User: The target is the predicted beta-glucosidase Psu2 from Rahnella: MRSLKISSAVIYFMAKGEKLTRQQVFGQQGNPVYAIWPLGRKWGVAYHDGKRWVSLSYIPLISERDAYDCLICHYYSKF

The starting antibody Fv, with heavy (HC) and light (LC) chains each numbered sequentially, is: VH: QVQLVQSGAEVKKPGASVKVSCKAFGYTSYDVPMHWVRQAPGQGLEWVGWILPVSGLTRYAQKFQGRVTMTRDTSISTAYMELSRLRSDDTAVYYCARDAFGQPFTMDSWGQGTMVTVSS VL: DIQMTQSPSSVSASVGDRVTIACQASQYIRDYLNWYQQRPGKAPQLLIYAASNLHSGVPSRFSGSGSGTDFTLTINSLQPEDFATYYCQQKYTLPLTFGGGTKLEIK

A model of the two together, with the target as the first chain:
């Protein structure tokens, strides 16, 4: 599983069948955790606000890059 | 590693508009904000806004809201800032600046600046 | 909006001197502060990010400190190329705001 940090946020790029550990999700001191994962031939994207997962796209996205771009837009939209 | 090259100097009359371009050269795999920052002659730096090049998401300082439009053409790696209804106090050097990856709102690459002169 | 106040507005110093430039935020900004150097006729260049981290390629004679509202930039043993204007910038909230600048001149 690849990961990437942007300031206080972390992004997990999950492979098929991978699961995030409790430490990966809750060990970020309340900072956002983002996840991208495969859904068949499409891609899911969500963030964890410290309490629950929130999906960032109503419909699974066509590519991993589209999921990443959606995630980045969400991150910067909070400012 | 990223170089930003801006369009040339502009002379405009009050009430006109100006559109400044900023072309990015060099390797990057990350999408980060492109900022616009201006500097009036002999004065300090003033943030105008930013655009996130892939999504087109923008944020403008309220002072410029309604007069500024930031756009991009991702096919040529170019960002644009258009400022309308120009007045003499818009005379400044306008810089584009790109964020460092992993450090939001930390401008580690700057264009050479574009002088915009607004005079009667 | 967060106002950033720099002092002094100018300072005259000699090569080899130690100079300290202050920057104060109008409210708490954690360590969300950058420092930029602008040489005459040039674009600004990043010096320090997140209050105390030197940007790549910046000489070790530059250092930053502070958190909350009060920040300092220190230049040890001034060099001829250090005569420039220095700006702090907060990145805690939008709009991004800069200090008024401190012009460092040769004595």
């Amino acid at each position: 599983m690849r990961s990437l940090k942007i300031s206080s946020a972390v992004i997990y790029f999950m492979a098929k069948g991978e699961k995030l550990t409790r430490q990966q999700v809750f060990g970020q001191q309340g900072n956002p955790v983002y996840a991208i994962w495969p859904l068949g031939r499409k891609w899911g994207v969500a963030y964890h606000d410290g309490k629950r997962w929130v999906s960032l796209s109503y419909i699974p996205l066509i590519s991993e890059r589209d999921a990443y771009d959606c995630l980045i837009c969400h991150y910067y939209s909070k400012f | 590693q990223v170089q930003l090259v801006q369009s040339g100097a502009e002379v405009k009359k009050p009430g006109a508009s100006v559109k400044v371009s900023c072309k990015a050269f060099g390797y990057t795999s990350y999408d980060v904000p492109m900022h616009w920052v201006r500097q009036a002659p002999g004065q300090g730096l003033e943030w105008v806004g930013w655009i996130l090049p892939v999504s087109g998401l923008t944020r403008y300082a309220q002072k410029f809201q309604g007069r500024v439009t930031m756009t991009r053409d991702t096919s040529i790696s170019t960002a644009y800032m258009e400022l309308s209804r120009l007045r003499s106090d818009d005379t400044a050097v306008y810089y584009c600046a790109r964020d460092a990856f992993g450090q939001p709102f930390t401008m580690d690459s700057w264009g050479q600046g574009t002088m915009v002169t607004v005079s009667s | 909006d967060i106002q950033m106040t720099q002092s002094p507005s100018s300072v005259s110093a000699s090569v080899g001197d130690r100079v300290t430039i202050a920057c104060q935020a109008s409210q708490y900004i954690r360590d969300y502060l950058n420092w930029y150097q602008q040489r005459p006729g040039k674009a600004p260049q990043l010096l320090i990010y997140a209050a105390s981290n030197l940007h790549s390629g910046v000489p070790s004679r530059f250092s930053g400190s502070g958190s909350g509202t009060d920040f300092t930039l220190t230049i040890n043993s001034l060099q001829p190329e250090d005569f420039a204007t220095y700006y702090c910038q907060q990145k805690y909230t939008l709009p991004l705001t800069f200090g008024g600048g401190t012009k460092l001149e040769i004595k």

Expert: All structures, and all judgments of whether an edit raises, lowers or preserves binding, are computed rather than measured.

User: Would the HC p.Tyr30Leu/p.Ser55Asn/p.Leu57Val variant be a stronger or a weaker candidate for binding?

Expert: Far weaker, the predictions suggest. In CDR-H2, HC Ser55 rests against target Cys73 and HC Leu57 against target Tyr76 and Ser77, while HC Tyr30 in CDR-H1 grazes target Tyr68. The variant cannot be placed reliably, perhaps because packing along this helix is disturbed.

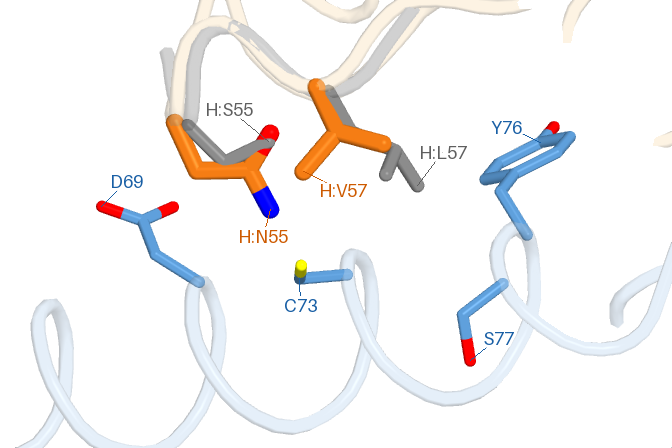
HC p.Ser55Asn/p.Leu57Val overlaid on the earlier pose, with old side chains gray, new ones orange and target Asp69, Cys73, Tyr76 and Ser77 blue. Only one of the repeated predictions is pictured each time, with dashes for its possible hydrogen bonds; the discussion ignores those that don't recur across predictions.

User: How would you describe the impact of HC p.Val54Asn/p.Arg59Leu on binding?

Expert: Strongly negative, by prediction. In CDR-H2, HC Val54 touches target Asp69, and HC Arg59 hydrogen-bonds to the backbone of target Ser77 and Phe79. No trustworthy complex emerges. Leucine's side chain cannot make those bonds, though either edit could be responsible.

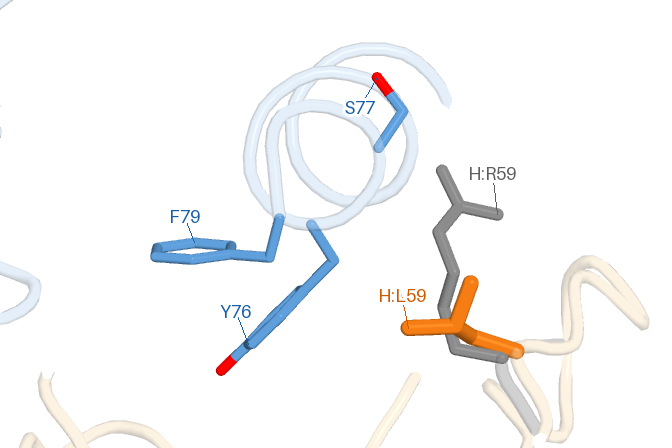
HC p.Arg59Leu overlaid on the earlier pose, beside target Tyr76, Ser77 and Phe79.

User: Suppose someone swaps in HC p.Leu57Met/p.Gly102Leu. Is that an upgrade?

Expert: No, more of a wash in the predictions, so the start remains the baseline. HC Met57 keeps target Tyr76 and Ser77 and adds Cys73. In CDR-H3, HC Gly102's backbone hydrogen bond with target Ser7 disappears, and HC Leu102 replaces HC Phe101 against target Leu4. Gains and losses may cancel.

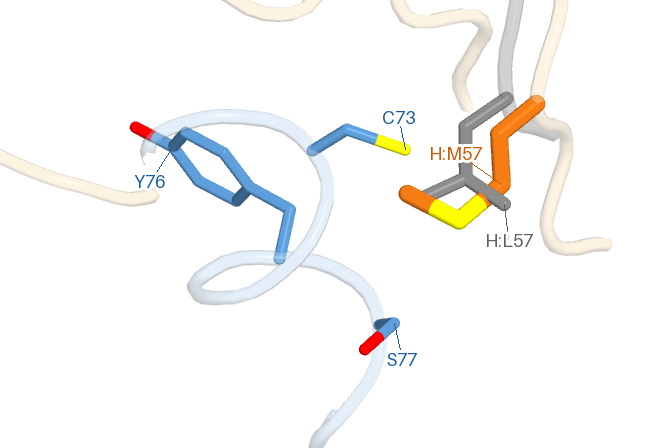
HC p.Leu57Met with target Cys73, Tyr76 and Ser77.

User: Predict the direction in which HC p.Gly102Leu/p.Pro104Ala/p.Phe105His shifts affinity.

Expert: Downward; predicted affinity drops sharply. In CDR-H3, HC Pro104 nestles among target Ile6, Ser7, Tyr75 and Tyr76, and HC Phe105 meets target Tyr76 and Phe79. The variant has no dependable placement. Since HC Leu102 is tolerated in the previous trial, the smaller alanine and more polar histidine are likelier causes.

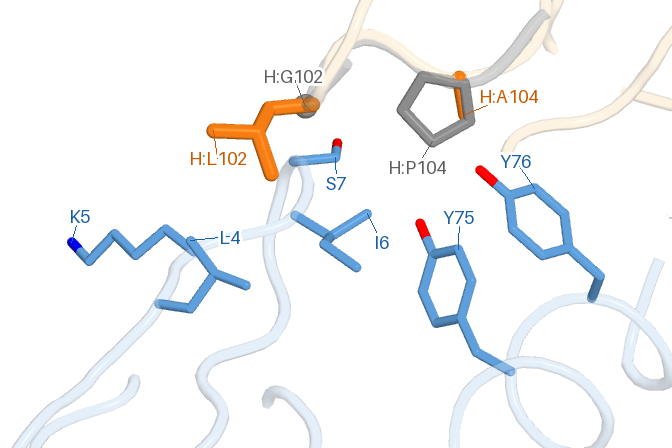
HC p.Gly102Leu/p.Pro104Ala overlaid on the earlier pose, near target Leu4, Ile6, Ser7, Tyr75 and Tyr76.

User: I need a binder at least as good as the baseline. Does HC p.Leu52Phe/p.Val54Trp clear that bar?

Expert: No, it is predicted to fall far short. In CDR-H2, HC Leu52 lies against target Ile72 and Tyr76, and HC Val54 against target Asp69. The two larger aromatics may crowd the helix, although the new contacts are uncertain.

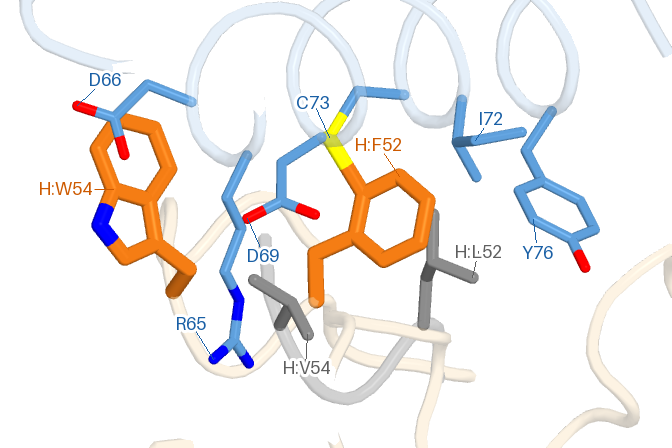
HC p.Leu52Phe/p.Val54Trp with target Asp69, Ile72, Cys73 and Tyr76.

User: Does HC p.Asp31Thr weaken or strengthen the association?

Expert: It strengthens the predicted association, and this variant becomes the baseline. HC Asp31 in CDR-H1 puts a negative charge near target Asp69. Neutral threonine instead packs against target Tyr68 and Ile72. Less repulsion and added packing probably outweigh HC Ser55 losing touch with target Cys73.

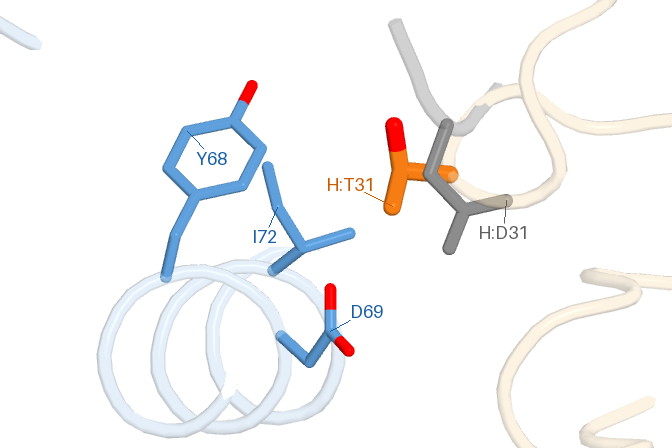
HC p.Asp31Thr with target Tyr68, Asp69 and Ile72.

User: Would HC p.Thr31Ser/p.Phe105Leu make a stronger or a weaker candidate?

Expert: Much weaker, as modelled. HC Ser31 keeps target Ile72 and hydrogen-bonds to Asp69, but loses Tyr68. HC Leu105 keeps target Phe79 but loses Tyr76, which gains a hydrogen bond from HC Asp99. The new polar contacts apparently cannot repay the lost packing against aromatic rings.

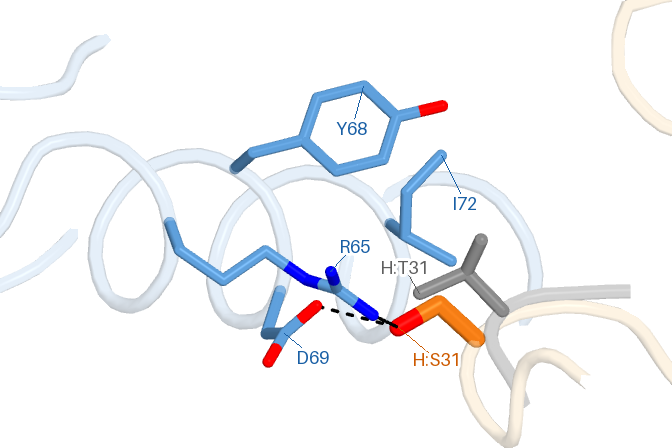
HC p.Thr31Ser with target Arg65, Tyr68, Asp69 and Ile72.

User: What is the impact of HC p.Leu57Met/HC p.Ala100His/LC p.Asp31Asn on binding?

Expert: Negative, by prediction. HC Met57 again adds target Cys73 to Tyr76 and Ser77. Neither HC position 100 in CDR-H3 nor LC position 31 in CDR-L1 consistently touches the target, before or after. The contacts do not explain this decline.

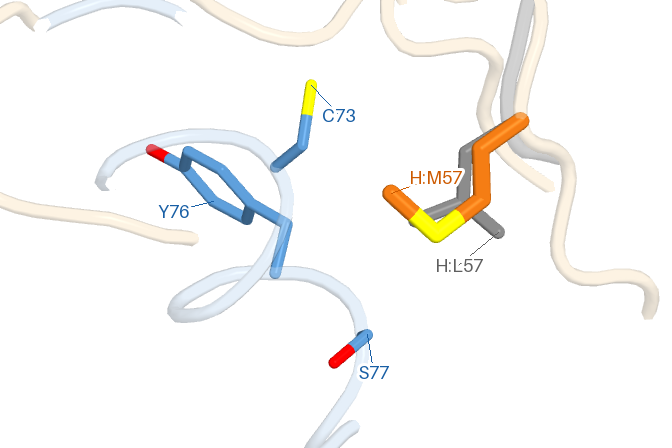
HC p.Leu57Met beside target Cys73, Tyr76 and Ser77.

User: Would swapping in HC p.Arg59Ala/p.Pro104Ala be an upgrade?

Expert: No, a predicted downgrade. HC Ala59 gives up arginine's hydrogen bonds to the target backbone and its packing against target Phe79. HC Ala104 keeps target Tyr75, picks up Tyr76 and bonds through its backbone to Ser7, but no longer packs against Ile6 or Ser7. Both truncations may contribute.

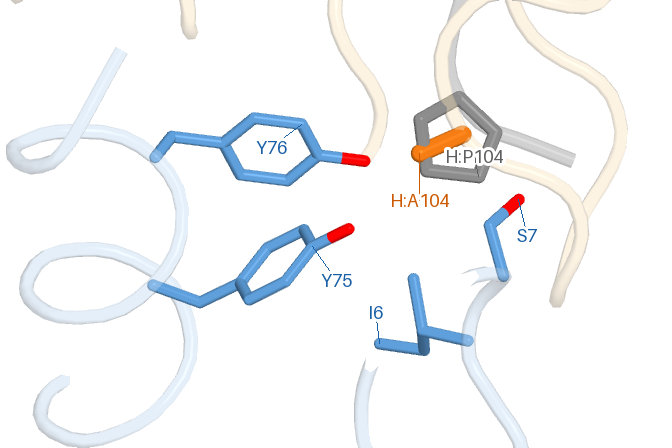
HC p.Pro104Ala with target Ile6, Ser7, Tyr75 and Tyr76.

User: Which way does HC p.Thr31Val/HC p.Phe105Ile/LC p.Leu94Tyr shift affinity?

Expert: Downward; computed affinity falls steeply. LC Leu94 in CDR-L3 and HC Phe105 both touch target Phe79, so enlarging one and shrinking the other may spoil their fit. Valine also removes HC Thr31's hydroxyl near target Tyr68 and Ile72. With no reliable complex, these remain possibilities.

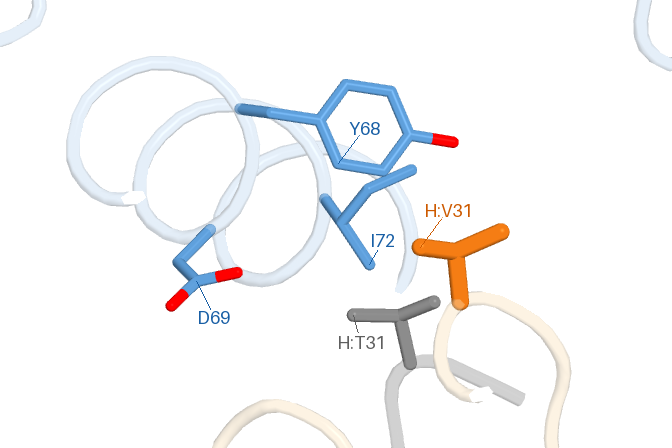
HC p.Thr31Val with target Tyr68, Asp69 and Ile72.

User: Is HC p.Arg59Lys/HC p.Phe105Met/LC p.Leu94Lys at least as good as the baseline?

Expert: No, its predicted binding falls short. HC Lys59 still bonds to target Ser77 and touches Phe79, but loses the hydrogen bond to the latter. HC Met105 retains both aromatic partners, while LC Lys94 only brushes target Phe79. A looser hold there may be the cause, even though HC Trp50 now reaches it and HC Ser55 and Leu57 reach target Cys73.

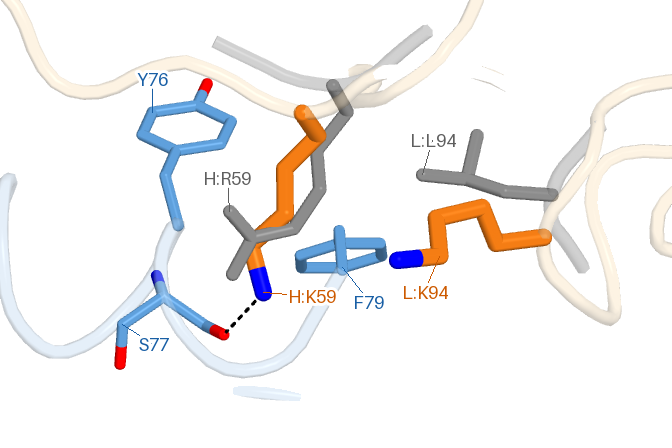
HC p.Arg59Lys/LC p.Leu94Lys with target Tyr76, Ser77 and Phe79.

User: Does LC p.Asn53Thr weaken or strengthen the association?

Expert: Neither, by prediction, and the edit is not kept. This CDR-L2 position makes no lasting target contact with either polar side chain, which probably explains the indifference.

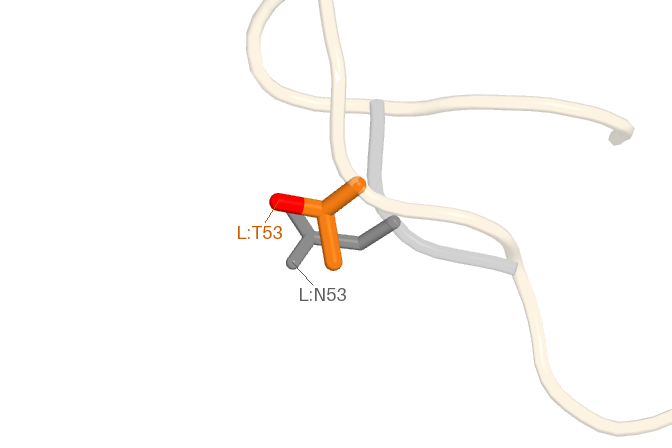
LC p.Asn53Thr, with no target residue close enough to draw.

User: Would HC p.Pro33Leu/HC p.Met34Ile/LC p.Tyr32Asn be a stronger or a weaker candidate?

Expert: Stronger, the predictions suggest, and all three edits enter the baseline. In CDR-H1, HC Leu33 meets target Tyr76 as proline does, while HC position 34 stays off the interface. In CDR-L1, LC Asn32 drops tyrosine's glancing contact with target Ser7 and Ser8. Leucine may fit better or relax the loop, but the contacts do not settle which edit helps.

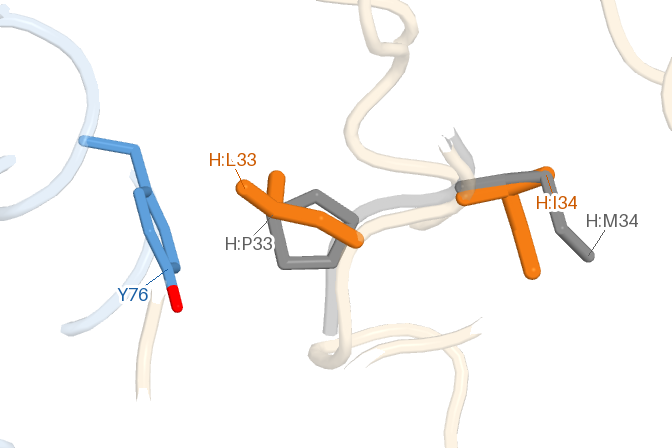
HC p.Pro33Leu/p.Met34Ile with target Tyr76.

User: How would you describe the impact of HC p.Phe105Trp?

Expert: Severely negative, as computed. Phenylalanine fits against target Tyr76 and Phe79, whereas tryptophan yields no convincing bound structure. Aromatic character alone seems insufficient, and the larger ring system probably lacks room.

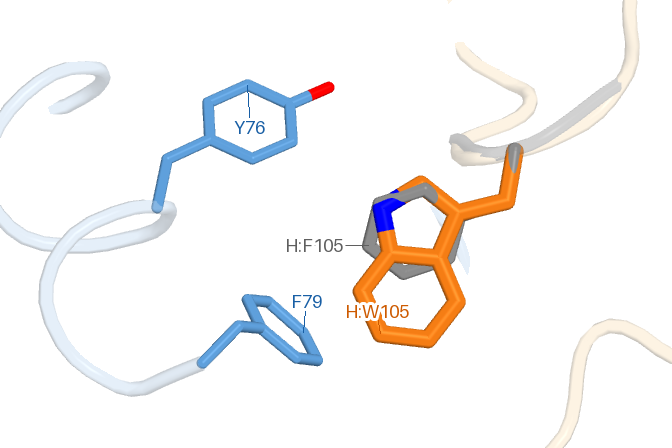
HC p.Phe105Trp overlaid on the earlier pose, beside target Tyr76 and Phe79.

User: Suppose someone swaps in HC p.Gly102Leu/LC p.Tyr92Asn. Is that an upgrade?

Expert: Yes, a predicted upgrade, and both edits join the baseline. HC Leu102 again trades the backbone bond with target Ser7 for hydrophobic contact with target Leu4, taking over from HC Phe101. LC position 92 in CDR-L3 has no stable target contact either way. The same trade brings no net gain alongside HC Met57, so the accompanying edits or the changed baseline may matter.

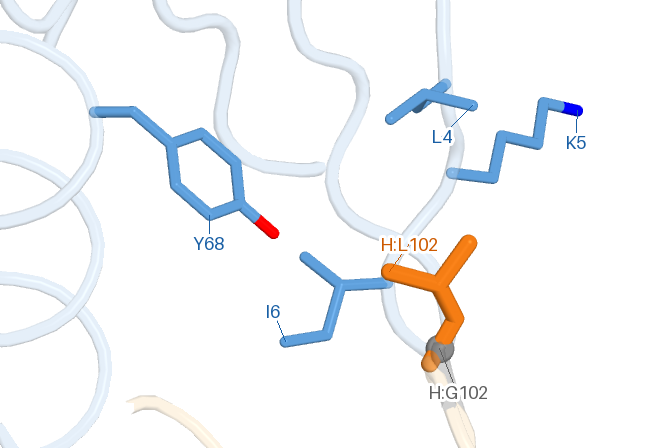
HC p.Gly102Leu with target Leu4, Lys5, Ile6 and Tyr68.

User: Predict how HC p.Leu33Asn/p.Leu52Ile/p.Pro104Leu shifts affinity.

Expert: Downward; affinity is expected to drop greatly. All three baseline residues touch target Tyr76, and HC Leu52 also meets target Ile72 and Cys73. The variant's placement is unresolved. A polar amide, altered branching and the loss of proline's rigid ring could each disrupt this cluster.

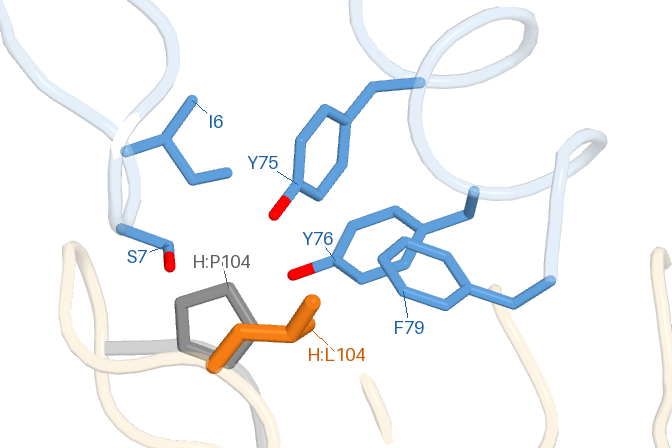
HC p.Pro104Leu overlaid on the earlier pose, near target Ile6, Ser7, Tyr75, Tyr76 and Phe79.

User: I need to match the baseline at least. Does HC p.Leu33Tyr/p.Leu52Ile clear that bar?

Expert: No, it falls far short in the predictions. Both leucines border target Tyr76, and the variant gives no credible complex. Tyrosine may be too bulky, or the beta-branched isoleucine, shared with the previous trial, may sit poorly on the helix.

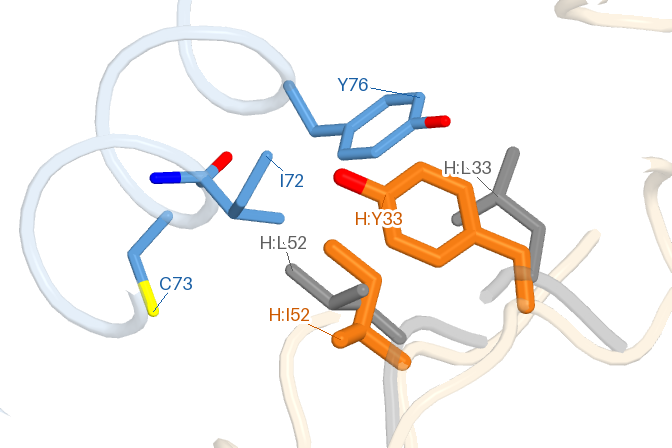
HC p.Leu33Tyr/p.Leu52Ile overlaid on the earlier pose, beside target Ile72, Cys73 and Tyr76.

User: Which design is best overall?

Expert: The one carrying HC p.Asp31Thr/p.Pro33Leu/p.Met34Ile/p.Gly102Leu and LC p.Tyr32Asn/p.Tyr92Asn. It is predicted to bind far better than the start, with a confidently modelled interface: VH: QVQLVQSGAEVKKPGASVKVSCKAFGYTSYTVLIHWVRQAPGQGLEWVGWILPVSGLTRYAQKFQGRVTMTRDTSISTAYMELSRLRSDDTAVYYCARDAFLQPFTMDSWGQGTMVTVSS VL: DIQMTQSPSSVSASVGDRVTIACQASQYIRDNLNWYQQRPGKAPQLLIYAASNLHSGVPSRFSGSGSGTDFTLTINSLQPEDFATYYCQQKNTLPLTFGGGTKLEIK

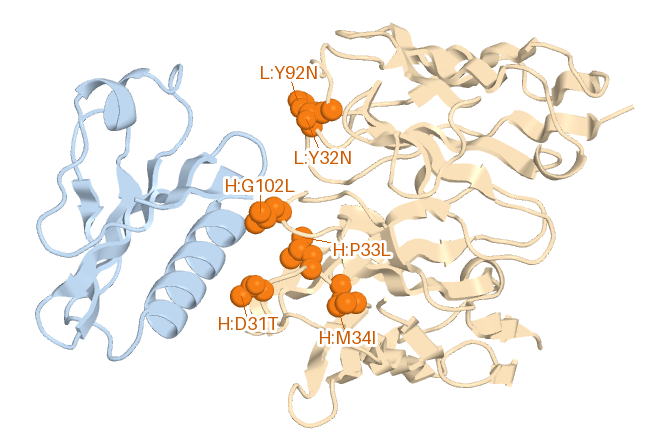
The final complex, with the target pale blue, the binder pale orange and side chains that differ from the start as orange spheres.

User: What does this target want from a binder?

Expert: The predictions favor closely fitted hydrophobic packing around target Tyr76, supplied by HC Leu33, Trp50, Leu52, Leu57, Pro104 and Phe105. At target Phe79 they favor HC Phe105 and LC Leu94, with HC Arg59 donating hydrogen bonds to the backbone there and at target Ser77.

Near target Tyr68, Asp69 and Ile72, they prefer neutral threonine to aspartate at HC position 31, the only gain traced to a single edit. Along the target's strand, compact HC Pro104 covers target Ile6, and HC Leu102 can cover target Leu4.

They disfavor tryptophan at HC position 105, and every other replacement tried there also belongs to a poorer design. From combined edits only, they also argue against aromatics at HC positions 52 and 54, and against replacing HC Leu52, Arg59 or Pro104, or LC Leu94.